The starting design is a 91-residue minibinder that sits with one of its strands paired against a strand of the target, a bacterial KaiB domain-containing protein.

Target sequence: MDETPRRTYVLRLYVTGTTARSVHAISNARRICDAHYTDDYELEVIDLYQHPEAAREHQIIAAPTLVKIMPGPIRRIIGDLSDEPRALEALGIVQRKSTNRTGKDD

Starting design: GFYWGGFEARARGGILTLTYGELMYVLIFSNPEQAEIAYEFAIEVMKAASEKKRLRAFKKVIKKLWEIQDLPLKEFKKAIKKAKKELLKLQ

Backbone model:
């Protein structure tokens, strides 16, 4: 009956060591996931210097790259996620207007 | 969006999404004009590639765009012109 909960969002972040971009990407990815997925995500950080074969196996052409594996389709977001509004949109995290109504100055 | 031969491209608000087959990559540009320029660049290179070279061309487009995505607009435009010449020679 009680099973290990399955996370809705599964992500993998590929980085190259401890460069500034890698550090920023890790911090940004964790912050975004915590804020928008809360505790319903898995984020694995893979250092391509420790696992060079992973780039070829997972079609990682640039680092840092955040891969959103679940829910599909799989998308590879290139860069360190420093432009947060655009990173959210790239991840499909957009604020839906509740009704697509006219202005809110009321 | 653009769709042709398994290649798809969309540019919106500084975000460029490029897809070839099952591979989808998203690049973010601080200036929406850069995303639109990159969109045109990607389409031009992919349309020039023969069928057997398309995957390689696609990956080269992604790699080049990653290399230049942080350049200011003026330098970005220059880099795109250079990259276009380089990549079209390979097709």

All structures and outcomes here come from computed predictions, with no affinity measured.

On the binder's fourth strand, Met24 and Val26 form backbone hydrogen bonds with target Arg76 and Ile78. To one side, binder Gly13, Ile15, Ile28 and Ser30 gather around Arg86 on a target helix. To the other, binder Tyr25 and the second helix meet the target loop carrying Gln59 and Ile61, while binder Asp70 forms a salt bridge with target Arg21. Each candidate is made from the current lead, which at first is this design.

Following Ile15→Arg, the binder is predicted to bind far less tightly. Ile15, on the third strand, rests against target Arg86 and Glu89, whereas the mutant cannot be placed reliably. Arginine could in principle pair with Glu89, but lost hydrophobic packing and repulsion from Arg86 may outweigh that.

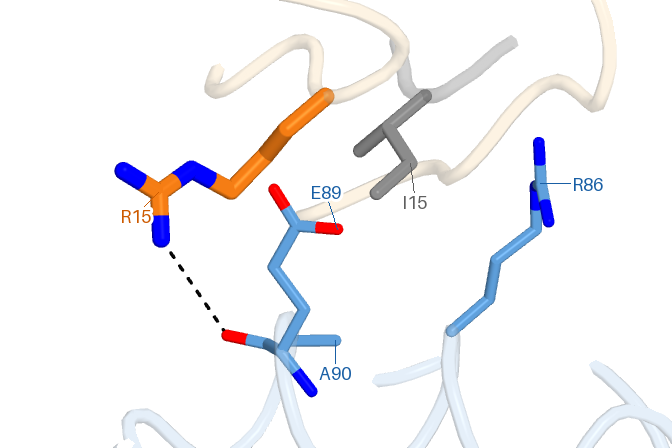
Ile15→Arg is shown with the old side chain in gray, the new one in orange, and target Arg86, Glu89 and Ala90 in blue. Throughout, dashed lines are the polar contacts of just the one model drawn; a bond that most other predictions lack is treated as absent in the text.

Applied to the current lead, Phe29→Leu strongly disfavors predicted binding. This loop phenylalanine only grazes target Arg86, yet leucine leaves the complex without a dependable arrangement. So light a contact does not explain the loss.

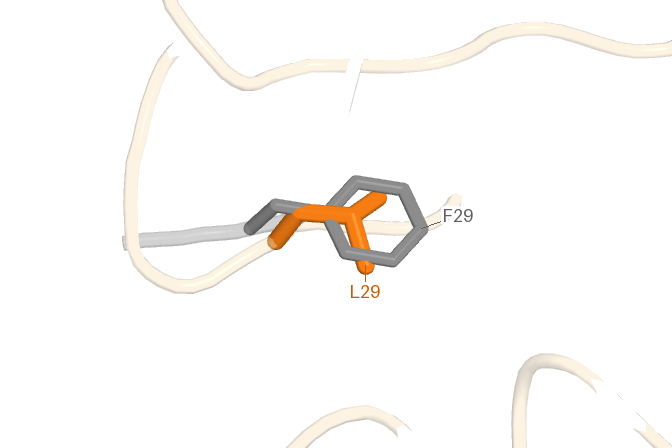
Phe29→Leu is shown with no target residue near enough to draw.

Judged against the current lead, the Val26→Leu candidate's modeled hold is far looser. Val26 lies in the middle of the paired strand, with its side chain against target Ile77 and Ala90, and no convincing complex emerges with leucine. A longer side chain that is less suited to strands may disturb the backbone pairing.

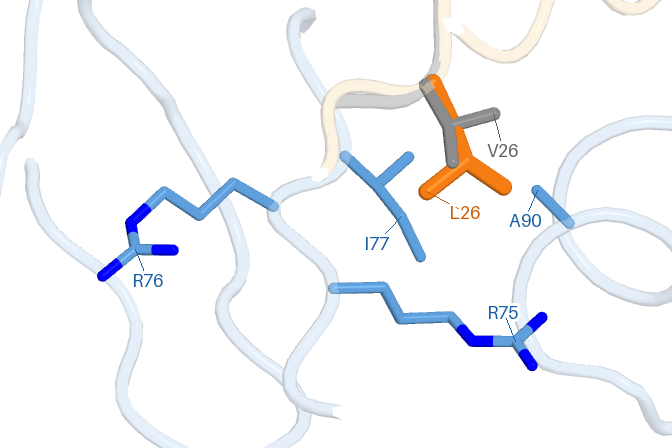
Val26→Leu is laid onto the current lead's pose beside target Arg75, Arg76, Ile77 and Ala90.

When Gly13→Ala is modeled, the complex is greatly destabilized. The backbone of this loop glycine hydrogen-bonds to target Arg86; with alanine, the binder's placement becomes uncertain. The methyl group might shift the loop while offering no polar interaction in return.

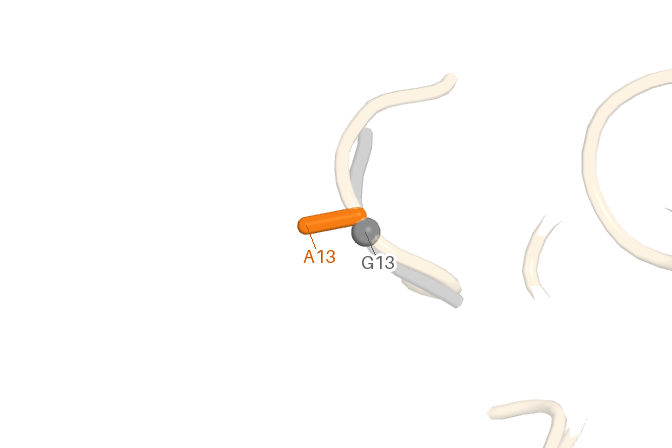
Gly13→Ala appears without any target residue in drawing range.

With Gly13→Leu and Lys59→Trp together, the binder is expected to bind far less tightly. Besides altering the loop at target Arg86, this removes a second-helix lysine that hydrogen-bonds to target Gln59 and leans on Ile61. The candidate has no reliable pose, and neither mutation can be blamed alone.

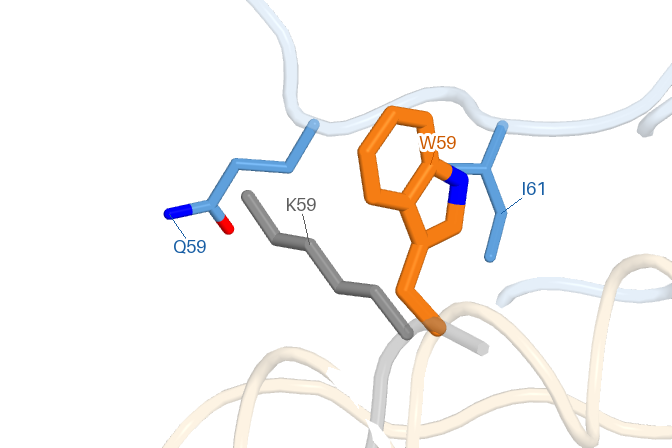
Lys59→Trp is shown with target Gln59 and Ile61.

Combining Gly14→Asp and Trp66→Phe weighs heavily against computed binding. Binder Gly14 only brushes target Arg86 from its loop, while Trp66 on the second helix covers target Ala62 and Ile78. Reduced loop flexibility or a smaller ring could be responsible, but the new complex is too uncertain to tell.

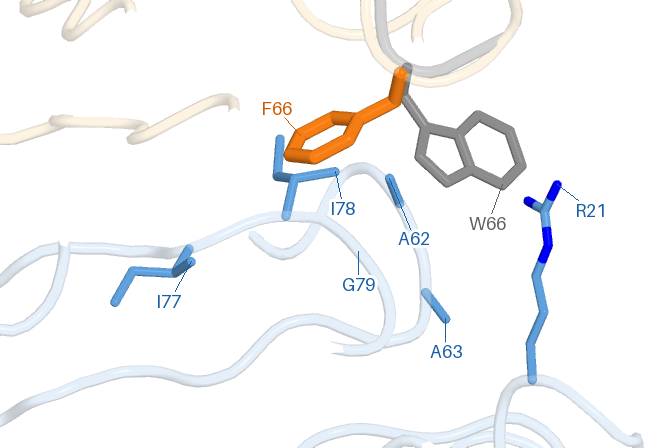
Trp66→Phe is overlaid on the current lead's pose, with target residues including Arg21, Ala62, Ala63 and Ile78.

The candidate carrying Leu23→Gln and Leu27→Tyr has a far looser predicted hold than the current lead. Both leucines belong to the pairing strand, where Leu23 meets target Gln59 and Leu27 meets target Ile78. No trustworthy placement remains, and the effects of added polarity at one site and added bulk at the other cannot be separated.

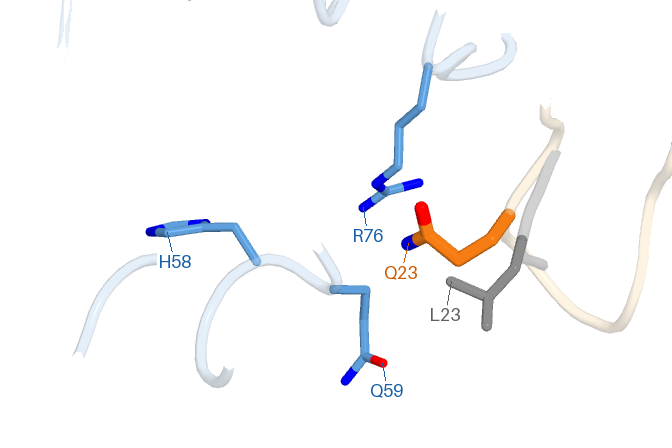
Leu23→Gln is superimposed on the current lead's pose near target His58, Gln59 and Arg76.

Modeling Ile62→Met sharply destabilizes the complex. Binder Ile62, on the second helix, presses against target Ile61, and the methionine version finds no well-defined position. Since both residues are hydrophobic, isoleucine's compact, branched shape is probably what matters.

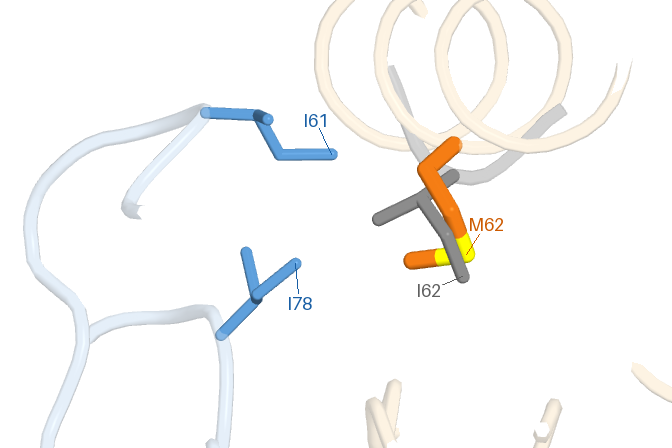
Ile62→Met is shown with target Ile61 and Ile78.

After Gly14→Glu, the binder is predicted to bind much more weakly. The glycine lies just within reach of target Arg86, so glutamate might seem a natural partner, but no credible complex results. The loop may need glycine's backbone freedom, or nearby target Asp83 may repel an acid; either would also fit the earlier candidate with aspartate here.

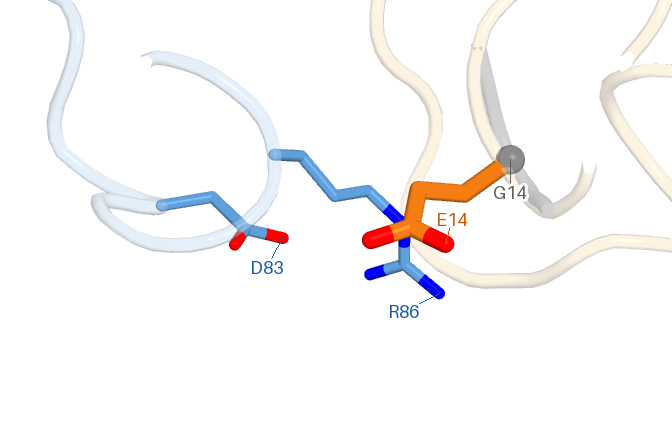
Gly14→Glu is laid onto the current lead's pose beside target Asp83 and Arg86.

Applied together, Ser30→Lys and Asn31→Ser favor predicted binding. In this binder loop, Ser30 has a backbone hydrogen bond to target Arg86 and Asn31 has no lasting contact; afterward, both positions merely skim Arg86. These contacts do not account for the gain. A positive charge near target Asp83 or a better loop shape might help, though neither mutation is tested alone. This candidate becomes the current lead, and both mutations carry forward.

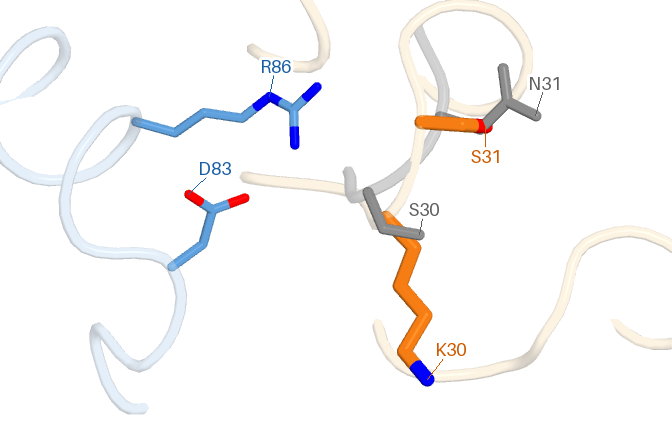
Ser30→Lys and Asn31→Ser are shown with target Asp83 and Arg86.

Against this lead, the modeled grip of the candidate with Ile28→Ser and Phe29→Tyr is far looser. Ile28 on the pairing strand lies against target Arg86 and Ala87, and Phe29 lightly touches target Asp83 and Arg86. The double mutant cannot be positioned with confidence. Serine offers much less nonpolar surface to the target helix, although the tyrosine may share the responsibility.

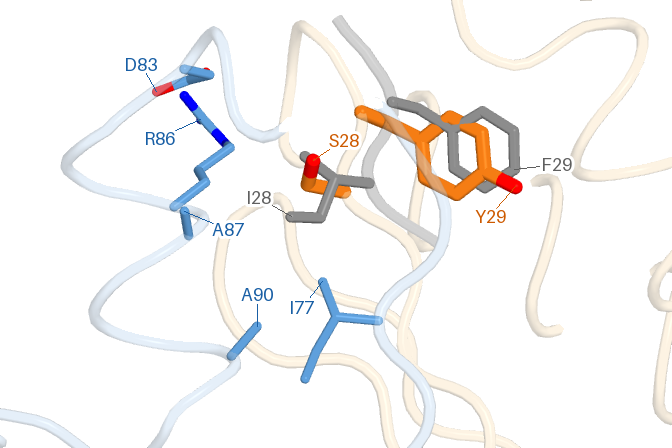
Ile28→Ser and Phe29→Tyr are shown with target Ile77, Asp83, Arg86, Ala87 and Ala90.

When Gly13→Asn is modeled, the complex is stabilized. Asparagine keeps the backbone hydrogen bond to target Arg86 and adds a hydrogen bond to target Glu89. Its amide can donate to a carboxylate, as the side chains of alanine and leucine cannot, which plausibly explains the difference, although those were tried on the earlier lead. Asn13 joins Lys30 and Ser31 in the current lead.

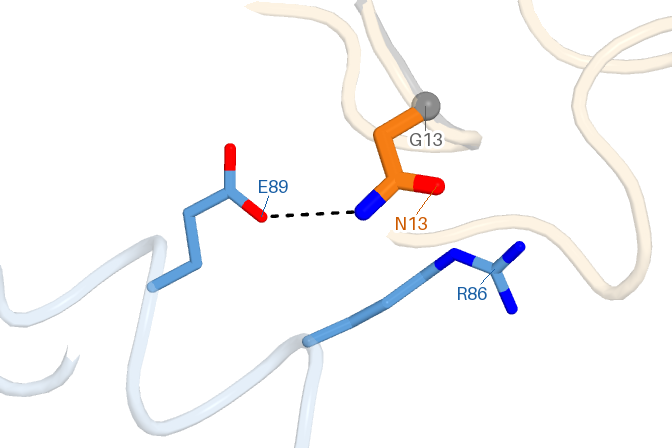
Gly13→Asn is shown with target Arg86 and Glu89.

Following Tyr25→Leu, the binder is expected to bind far less tightly. From the pairing strand, Tyr25 nestles against target Ile61, Arg76 and Ile78 and hydrogen-bonds to the backbone of Gln59. Leucine keeps the packing but cannot make that bond. Binder Lys59 also loses its bond to Gln59, and binder Lys63 its contact with Ile61, suggesting that tyrosine helps seat this target loop.

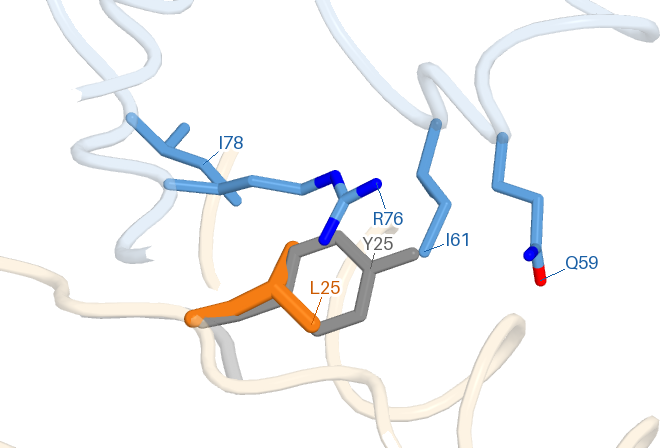
Tyr25→Leu is shown with target Gln59, Ile61, Arg76 and Ile78.

Introduced into the current lead, Trp66→His disfavors computed binding. In this lead, the tryptophan covers target Ala62 and Ile78 and also hydrogen-bonds to the backbone of target Ala63. Histidine retains both packing partners but loses the bond, probably because its smaller ring cannot put a donor in the same place.

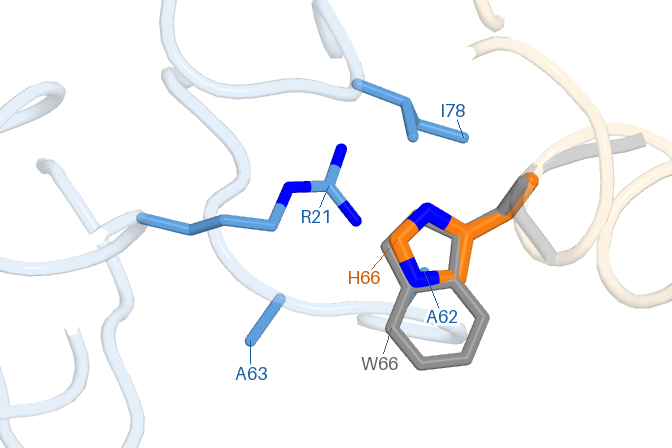
Trp66→His is shown with target Arg21, Ala62, Ala63 and Ile78.

Compared with the current lead, the Tyr25→Phe candidate's predicted hold is far looser. The ring still meets target Ile61, Arg76 and Ile78, but the bond to the Gln59 backbone is gone. Added packing of binder Val26 against target Ala90, and of binder Gln69 against target Ile78, does not compensate. Because only the hydroxyl is removed, this strongly suggests that its hydrogen bond is central to the tyrosine's role.

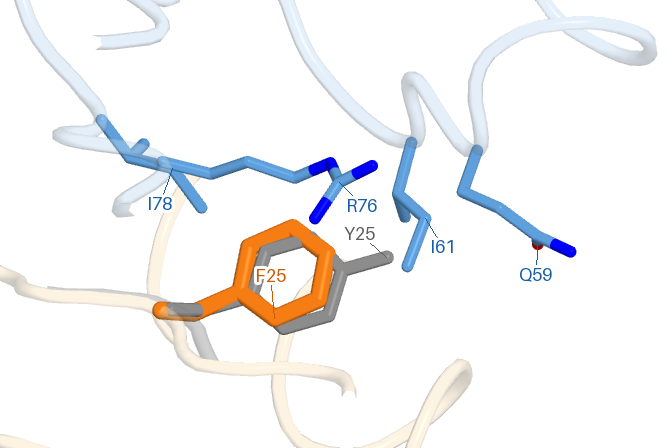
Tyr25→Phe appears among target Gln59, Ile61, Arg76 and Ile78.

With Leu23→Ala modeled, the stability of the complex is about the same. Leucine's packing against target Gln59 gives way to glancing contact with Gln59 and Arg76. The bond from binder Lys59 to Gln59 and the contact of binder Lys63 with target Ile61 also disappear. These interactions therefore seem dispensable, and their loss is unlikely to explain the result for Tyr25→Leu. The current lead keeps Leu23.

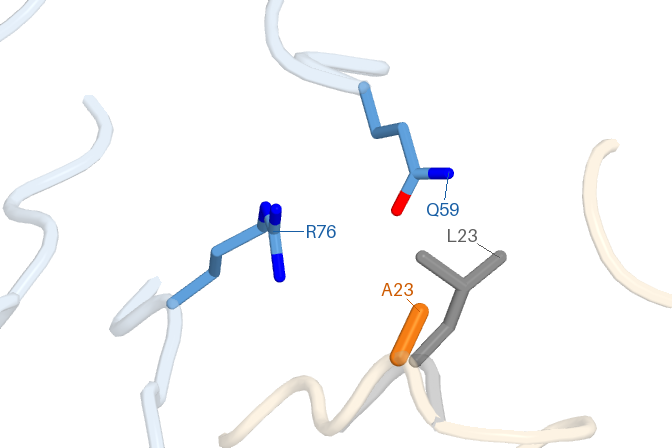
Leu23→Ala is shown with target Gln59 and Arg76.

After Tyr25→Ile, the binder is predicted to bind much less tightly. Isoleucine still touches target Arg76 and Ile78 but loses both Ile61 and the Gln59 backbone bond. Binder Lys59 again gives up its hydrogen bond and Lys63 its packing, while Leu23 gains contact with target Arg76. As with leucine and phenylalanine, the missing hydroxyl is the likely common cause.

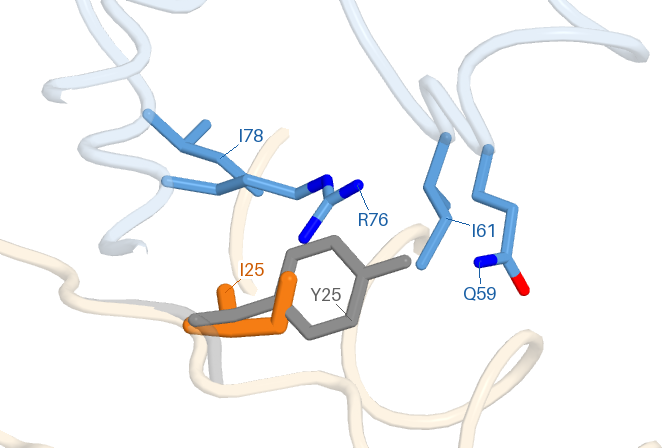
Tyr25→Ile is drawn alongside target Gln59, Ile61, Arg76 and Ile78.

Applied as a pair, Met24→Ile and Ile28→Val disfavor predicted binding. On the pairing strand, Ile24 preserves methionine's contact with target Arg75 and the backbone bond to Arg76, and also reaches Pro73. Val28 stays against target Asp83 and Arg86 but no longer meets Ala87. Thinner packing on the target helix is a reasonable suspect, though the two mutations are not separated.

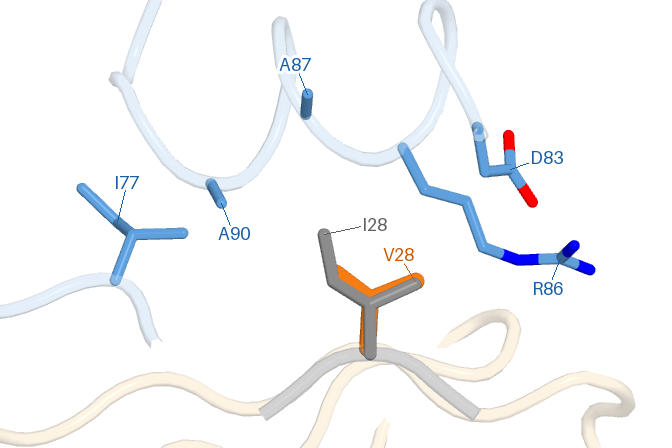
Ile28→Val is shown with target Ile77, Asp83, Arg86, Ala87 and Ala90.

Judged against the current lead, the Leu23→Tyr candidate's computed hold is far looser. Tyrosine keeps leucine's contact with target Gln59 and adds Arg76, while binder Lys59 loses its bond to Gln59. Alanine loses that same bond at no evident cost, so the contacts alone leave the drop unexplained. The large ring may crowd this edge of the interface.

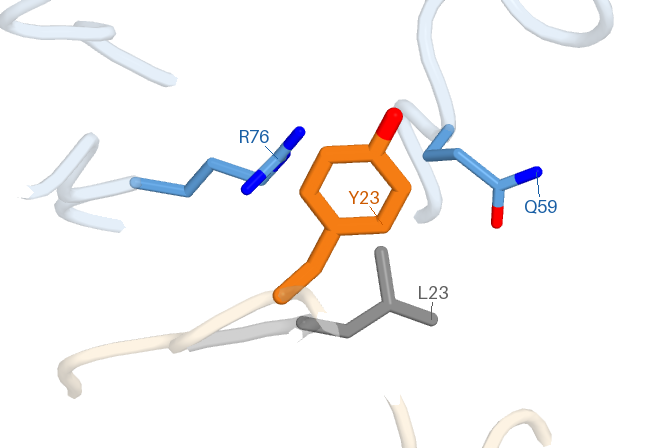
Leu23→Tyr is shown with target Gln59 and Arg76.

The best design of the series carries Gly13→Asn, Ser30→Lys and Asn31→Ser. It ranks far above the start in predicted binding, and its interface is modeled with confidence.

Final design: GFYWGGFEARARNGILTLTYGELMYVLIFKSPEQAEIAYEFAIEVMKAASEKKRLRAFKKVIKKLWEIQDLPLKEFKKAIKKAKKELLKLQ

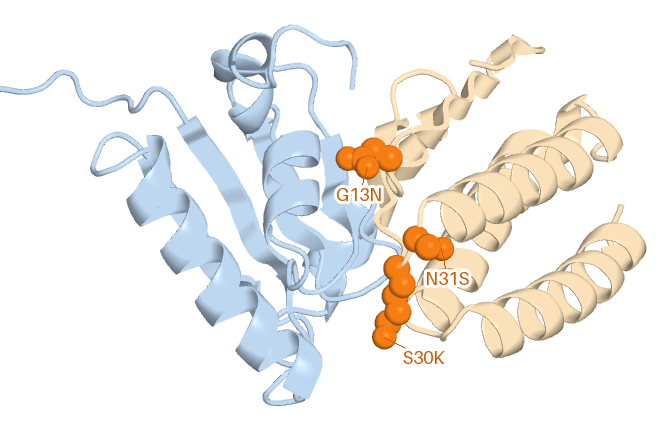
The whole final complex is shown with the target in pale blue, the binder in pale orange, and side chains that differ from the start as orange spheres.

For this target, the predictions favor a binder strand that pairs with target Arg76 and Ile78 through positions 24 and 26, with a compact valine at 26. The clearest side-chain preference is tyrosine at 25, whose ring lies against target Ile61, Arg76 and Ile78 while its hydroxyl reaches the Gln59 backbone. On the binder's second helix, they favor branched Ile62 against target Ile61, and Trp66, which combines broad packing with a bond to the target backbone. Binder Gln69 and Asp70 add polar contacts with target Arg21, though neither is varied here.

Along the target helix, the favored arrangement has binder Ile15 and Ile28 packed around Arg86, and asparagine at 13 donating a hydrogen bond to Glu89. Lys30 and Ser31 are supported only as a pair, and Gly14 and Phe29 are worth keeping despite their faint contacts. Position 23 accepts leucine or alanine. The predictions argue against a bulky ring at 23, arginine at 15, an acid at 14, a nonpolar side chain replacing the residue at 13, and assuming that a conservative swap is harmless at 25, 26, 29 or 62.